User: Which surface of the target, a DUF1643 domain-containing protein, does this 65-residue minibinder cover?

Target: METTNSNQLFHPENDGMIYQNSPDNKARFVLGTRGNNPLIVMSINPSVGAPDVKSPTVGTVEHIAKDYGYDSWIILCLYPQRATHLDELDEMTNPNWVKENEKVIREVFAQYPDHKIWAAWGTHYKHRYYFPELLSSIAKIAEEYYESWMHYGPLDEGYLPQYCLYLDNGEGWYPYDVNKLLSQSF

Starting binder: MSKKEKKERRKELKEDLGFNTRLLALLIAWIEDNEIEKGIPATKKELEAAVGHIEHIIASIKALQ

In silico complex, binder last:
């Protein structure tokens, strides 16, 4: 049996979904489906999505995964706080959530090394001062597992990947240089 | 606590120190840019966030002593 302490990533009772949240459900660290070749998405923050609540973001990710031949999908976020509107995000990070988020991201990357990660946080990246630091930490984890980055369609102003719900009519995947974004000032 | 546990705890403390130091620097730059670029002074919540980072930095330094 290859099951480990990371059983929480793989919840058989959730109809084969991958899901982990905080005990108070104010944070979500991962949502996805089981598979061998997932579309792995890095978004800005979660909203209502859960195994029994299909958000518009989940619908979009599922559609794109199917269109491009992925057998599953996994949504990760730069900051795990659930919020439908970005103004609801706390002005300071919760350190325990940041640590847990990075732990879960590391577990996903360890499961799927040498994969391409869809950068999909949008211009929302500019909404709080802490996003560059969160991305910097996540990018270092990605380097440890030989992950590379991609974006869908054209970039937004400021070398920012489009948010997954607000994609322009462009199509196709392009390499994304996350270090170029991290080198920019506000 | 064992030697191994002490080394791991010190690594965690240094990582927390670095994280909060970088976040404080980003927040200060954010506040400064808003005031210069937009004429918007620091909000109470932004000042509270700065205090929070400073408190975490102090706690990490004390624990490393």
């Amino acid at each position: 049996m290859e099951t480990t302490n990371s059983n929480q990533l793989f919840h058989p009772e959730n109809d084969g979904m991958i899901y982990q949240n905080s005990p108070d459900n104010k944070a979500r660290f991962v949502l996805g489906t089981r598979g061998n070749n997932p579309l792995i998405v890095m978004s800005i923050n979660p909203s209502v999505g859960a195994p029994d609540v299909k958000s518009p973001t989940v619908g979009t990710v599922e559609h794109i995964a199917k269109d491009y031949g992925y057998d599953s999908w996994i949504i990760l976020c730069l900051y795990p706080q659930r919020a439908t509107h970005l103004d609801e995000l706390d002005e300071m990070t919760n350190p325990n959530w940041v640590k847990e988020n990075e732990k879960v991201i590391r577990e996903v990357f360890a499961q799927y090394p040498d994969h391409k990660i869809w950068a999909a946080w949008g211009t929302h990246y500019k909404h709080r001062y802490y996003f560059p630091e969160l991305l910097s930490s996540i990018a270092k984890i990605a380097e440890e597992y030989y992950e590379s980055w991609m974006h869908y369609g054209p970039l937004d102003e400021g070398y920012l990947p489009q948010y997954c719900l607000y994609l322009d009519n462009g199509e196709g995947w392009y390499p994304y240089d996350v270090n170029k974004l991290l080198s920019q000032s506000f | 606590m064992s030697k191994k546990e002490k080394k791991e705890r010190r690594k965690e403390l240094k990582e927390d120190l670095g994280f909060n130091t970088r976040l404080l620097a980003l927040l200060i730059a954010w506040i400064e840019d808003n005031e210069i670029e937009k004429g918007i002074p620091a909000t109470k919540k932004e000042l509270e966030a700065a205090v929070g980072h400073i408190e975490h930095i102090i706690a990490s330094i004390k624990a490393l002593q």

Model: It covers a patch of helices and loops. Binder helix 1 lies across the target's Lys126 to Leu134 stretch and reaches Val98, Lys99 and Phe186, while helix 2 meets target Glu91, Met92 and Tyr129. All structures and outcomes here are computed, not measured.

User: True or false: the G52Q mutant binds less tightly than the starting design.

Model: True, it is predicted to bind less tightly. Gly52 in helix 2 only grazes target Met92, and with glutamine the binder has no reliable placement, so the cause is unclear.

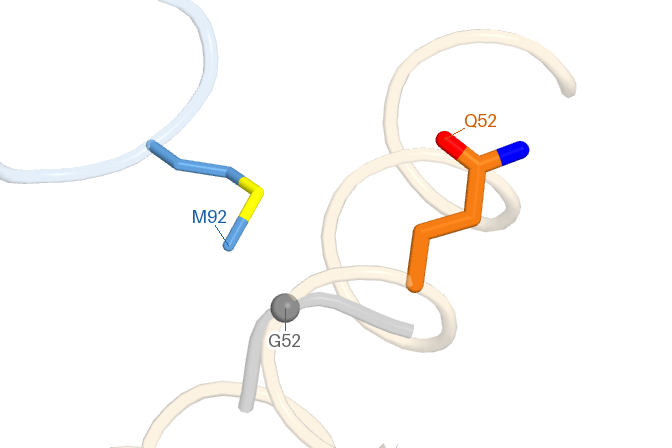
G52Q beside target Met92, with the old side chain gray, the new one orange and target residues blue. These views use one predicted model apiece and draw its polar contacts as dashes; a bond that most other predictions lack is treated as absent in the text.

User: Is F19L worth synthesizing for tighter binding?

Model: Yes, predicted binding improves, making it the incumbent, the best design so far. Phe19 in helix 1 rests against target Val98, Glu133 and Leu134; leucine keeps only Glu133. Binder Asp16 also loses its salt bridge to target Lys99, and binder Arg22 its packing on Glu133. These losses do not explain the gain.

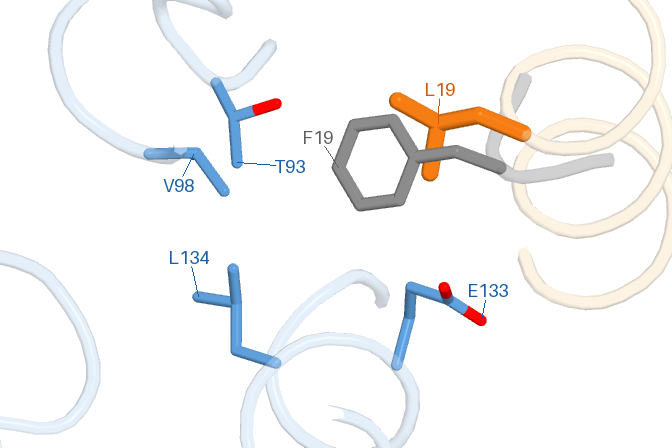
F19L with target Thr93, Val98, Glu133 and Leu134.

User: What is your best estimate: does L26R/W30F strengthen, weaken or preserve binding?

Model: It weakens it, by this estimate. In helix 1, position 26 shifts from target Glu133 to Pro132. Phe30 keeps tryptophan's contacts with target His127, Arg128 and Tyr129 but loses Lys126 and Phe186. The smaller ring may cover too little, though either mutation could be responsible.

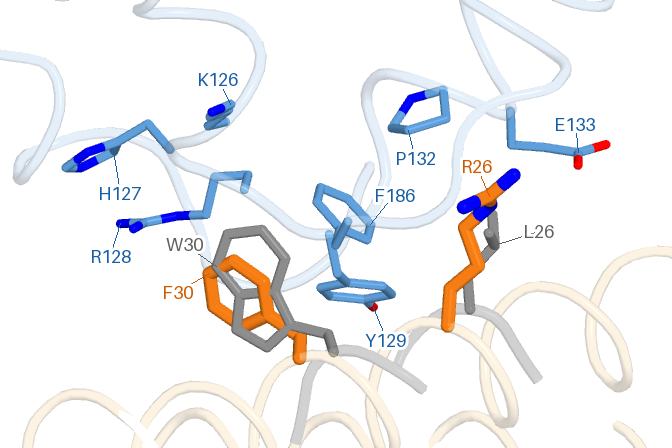
L26R/W30F with target Lys126 to Tyr129, Pro132, Glu133 and Phe186.

User: True or false: adding G52Q to the F19L incumbent loosens binding.

Model: True, and the predicted loss is large. Glycine's faint contact with target Met92 gives way to an uncertain complex, with no new contacts to interpret.

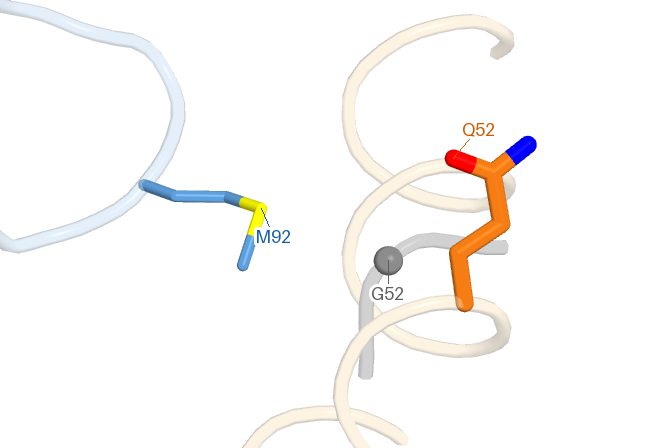
G52Q overlaid on the earlier design's pose, near target Met92.

User: Is K45Y worth making?

Model: No, it is expected to bind far worse. Lys45 in helix 2 lies against target Glu91, and the mutant finds no convincing fit. Losing a positive charge beside that acid may be the reason.

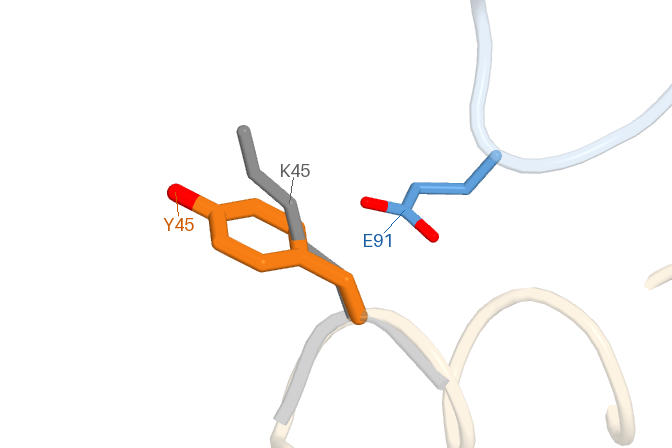
K45Y beside target Glu91.

User: Would you estimate that L19R/E37K strengthens, weakens or preserves binding?

Model: It strengthens it greatly, by this estimate, and becomes the incumbent. Leu19 touches only target Glu133, whereas Arg19 keeps that packing, forms salt bridges with Glu102 and Glu133, and hydrogen-bonds to Ser137. Binder Asp16 regains its bridge to target Lys99, and binder Arg22 its packing on Glu133. Position 37, also in helix 1, has no steady contact either way. Arginine plausibly suits this acidic patch, but neither mutation is tested alone.

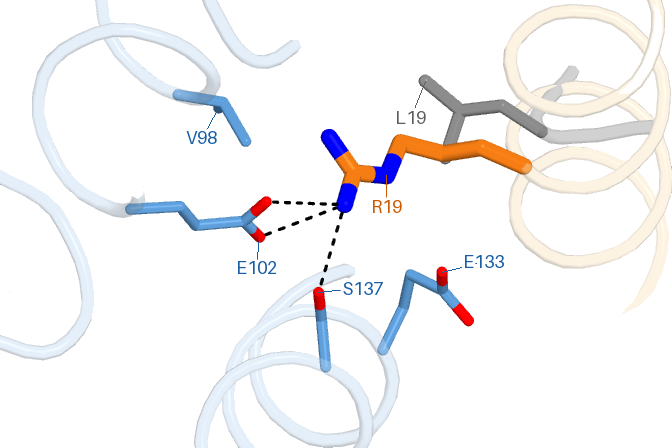
L19R with target Val98, Glu102, Glu133 and Ser137.

User: True or false: R22L/L23D binds less tightly than the incumbent.

Model: True, far less tightly in the prediction, with no dependable bound structure. In helix 1, Arg22 forms a salt bridge with target Glu133, and Leu23 nestles against target Tyr129, Tyr130 and Glu133. Removing the bridge and putting an acid among those residues could both hurt.

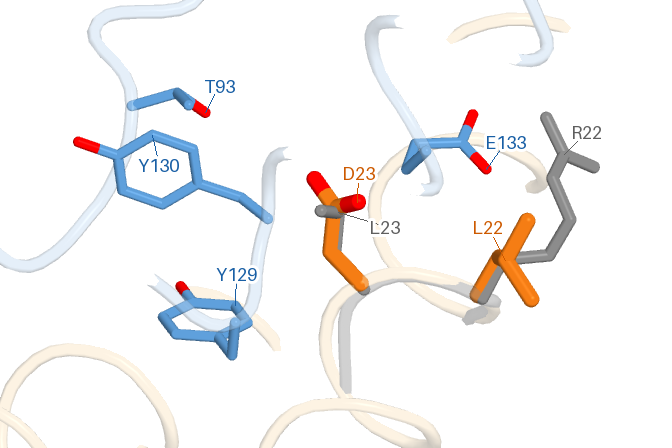
R22L/L23D overlaid on the earlier pose, with target Tyr129, Tyr130 and Glu133.

User: Is G52Q worth synthesizing on the Arg19/Lys37 incumbent?

Model: Probably not; predicted binding looks unchanged, so Gly52 stays. Glutamine now packs against target Met92, which glycine only brushes, but binder His53 loses its packing on target Tyr129. The effect of this mutation seems to depend on the rest of the binder.

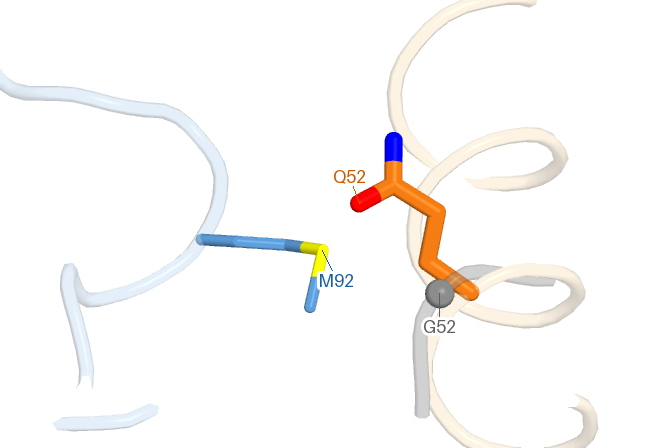
G52Q beside target Met92.

User: Does A49D/G52A strengthen, weaken or preserve binding?

Model: It weakens it sharply, by this estimate, leaving the binder's position unresolved. In helix 2, Ala49 sits against target Met92 and Gly52 skims it. Aspartate may be a poor neighbor for methionine and nearby target Glu91, though Ala52 could contribute.

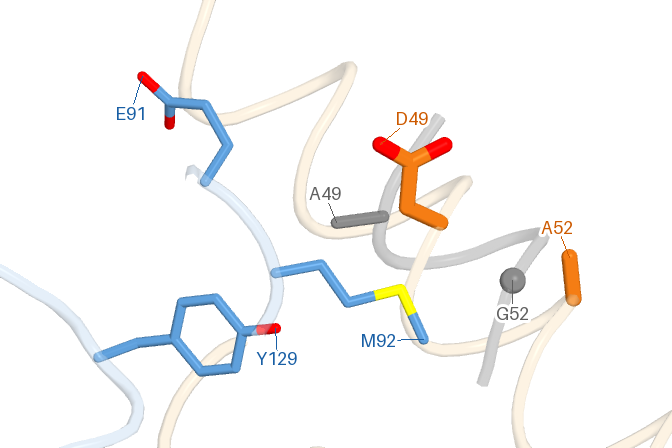
A49D/G52A overlaid on the earlier pose, with target Glu91, Met92 and Tyr129.

User: True or false: E12D binds less tightly than the incumbent.

Model: False; computed binding is roughly equal, and Glu12 stays. This helix 1 glutamate forms a salt bridge with target Lys99 that the shorter aspartate loses, suggesting that the bridge is dispensable.

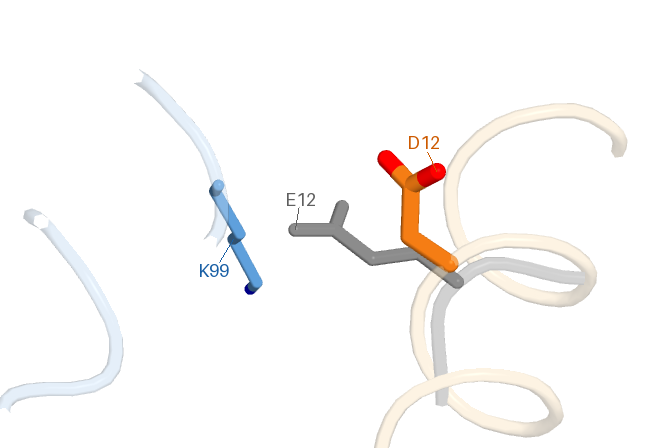
E12D with target Lys99.

User: Is N34K worth making for tighter binding?

Model: Yes, it is predicted to bind better and becomes the incumbent. Neither residue at this helix 1 position steadily touches the target, so contacts do not explain the gain.

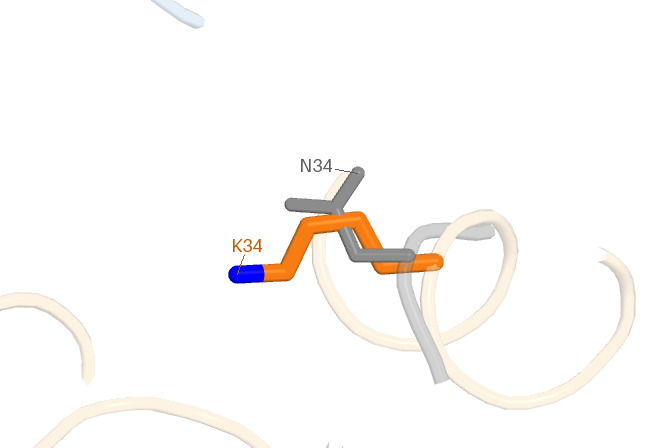
N34K, with no target residue close enough to draw.

User: What is your estimate for R22L/L26V: stronger, weaker or preserved binding?

Model: Much weaker, by this estimate. Leu22 gives up arginine's salt bridge and hardly reaches target Glu133. Position 26 trades target Glu133 and Phe186 for Tyr129, and binder Trp30 loses target Lys126. The lost bridge and altered packing may both matter.

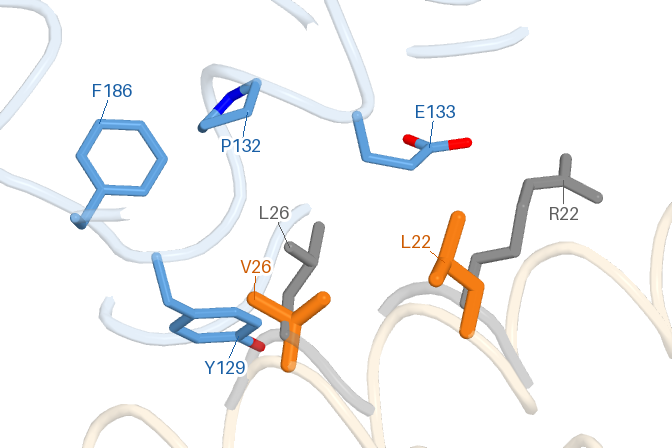
R22L/L26V with target Tyr129, Pro132, Glu133 and Phe186.

User: True or false: W30L binds less tightly than the incumbent.

Model: True, by a wide predicted margin, and no clear binding arrangement emerges. Trp30 spans target Lys126, His127, Arg128, Tyr129 and Phe186, a surface that leucine is probably too small to cover.

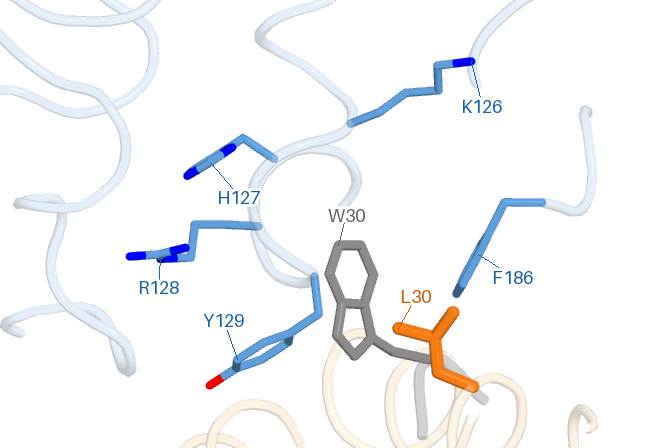
W30L overlaid on the earlier pose, with target Lys126 to Tyr129 and Phe186.

User: Is D33S worth synthesizing?

Model: No, it is expected to bind far worse. Asp33 in helix 1 has no lasting target contact, yet the serine mutant cannot be placed with confidence. The contacts offer no explanation.

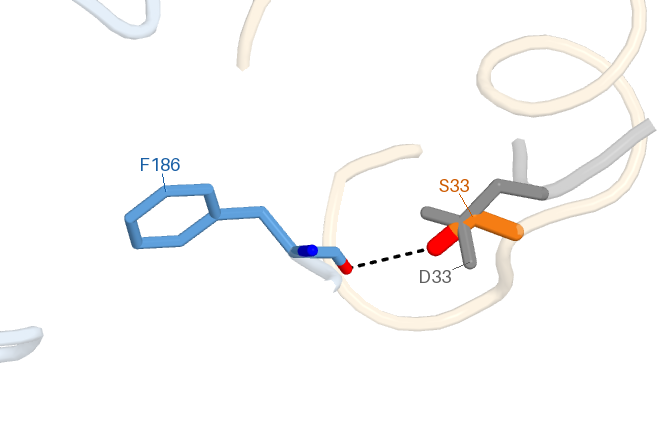
D33S with target Phe186.

User: Would D33K strengthen, weaken or preserve binding?

Model: It preserves it, by this estimate, so Asp33 stays. Lysine makes no steady target contact either. Since charge reversal is tolerated, losing the negative charge seems unlikely to explain the serine result.

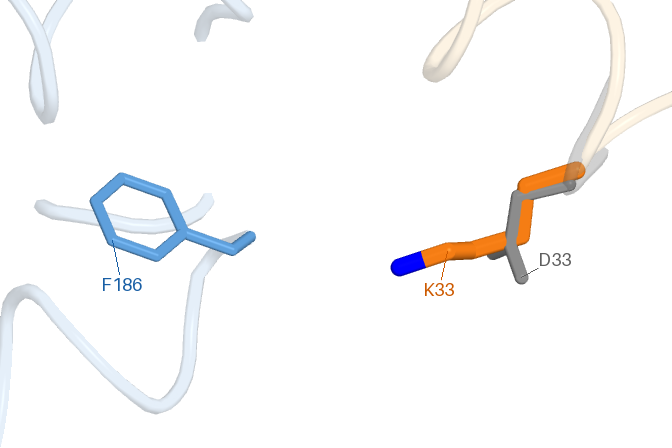
D33K with target Phe186.

User: Which design is best overall?

Model: The mutant carrying F19R/N34K/E37K, which has a confidently modelled interface and is predicted to bind far better than the start.

Final binder: MSKKEKKERRKELKEDLGRNTRLLALLIAWIEDKEIKKGIPATKKELEAAVGHIEHIIASIKALQ

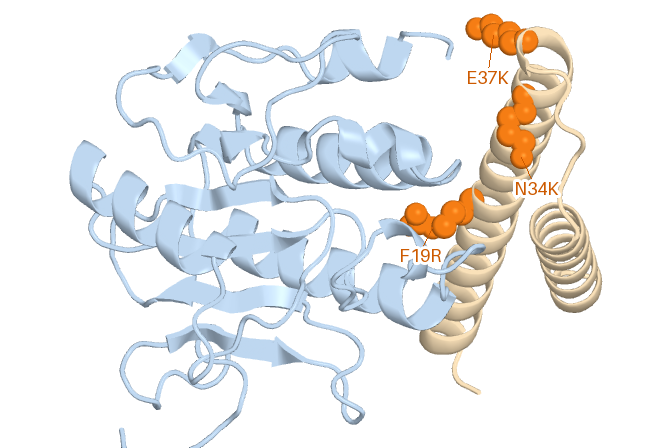
The final complex, with the target pale blue, the binder pale orange and side chains that differ from the start as orange spheres.

User: What does this target want from a binder?

Model: The predictions favor charge pairing along helix 1: Arg19 facing target Glu102 and Glu133, Arg22 facing Glu133, and Asp16 facing target Lys99. They also favor nonpolar Leu23, Leu26 and Leu27 around target Tyr129 and Glu133, and the broad ring of Trp30 across target Lys126 to Tyr129 and Phe186. Much of this rests on contacts or paired mutations. Binder Lys34 helps without a clear contact, and Lys37's contribution is unknown.

On helix 2, they favor Lys45 beside target Glu91, small Ala49 and Gly52 by target Met92, and His53 hydrogen-bonding to target Tyr129. In the binder, they argue against shrinking Trp30, replacing Arg22 with leucine, acids at 23 or 49, tyrosine at 45, serine at 33, and glutamine at 52, which is neutral at best.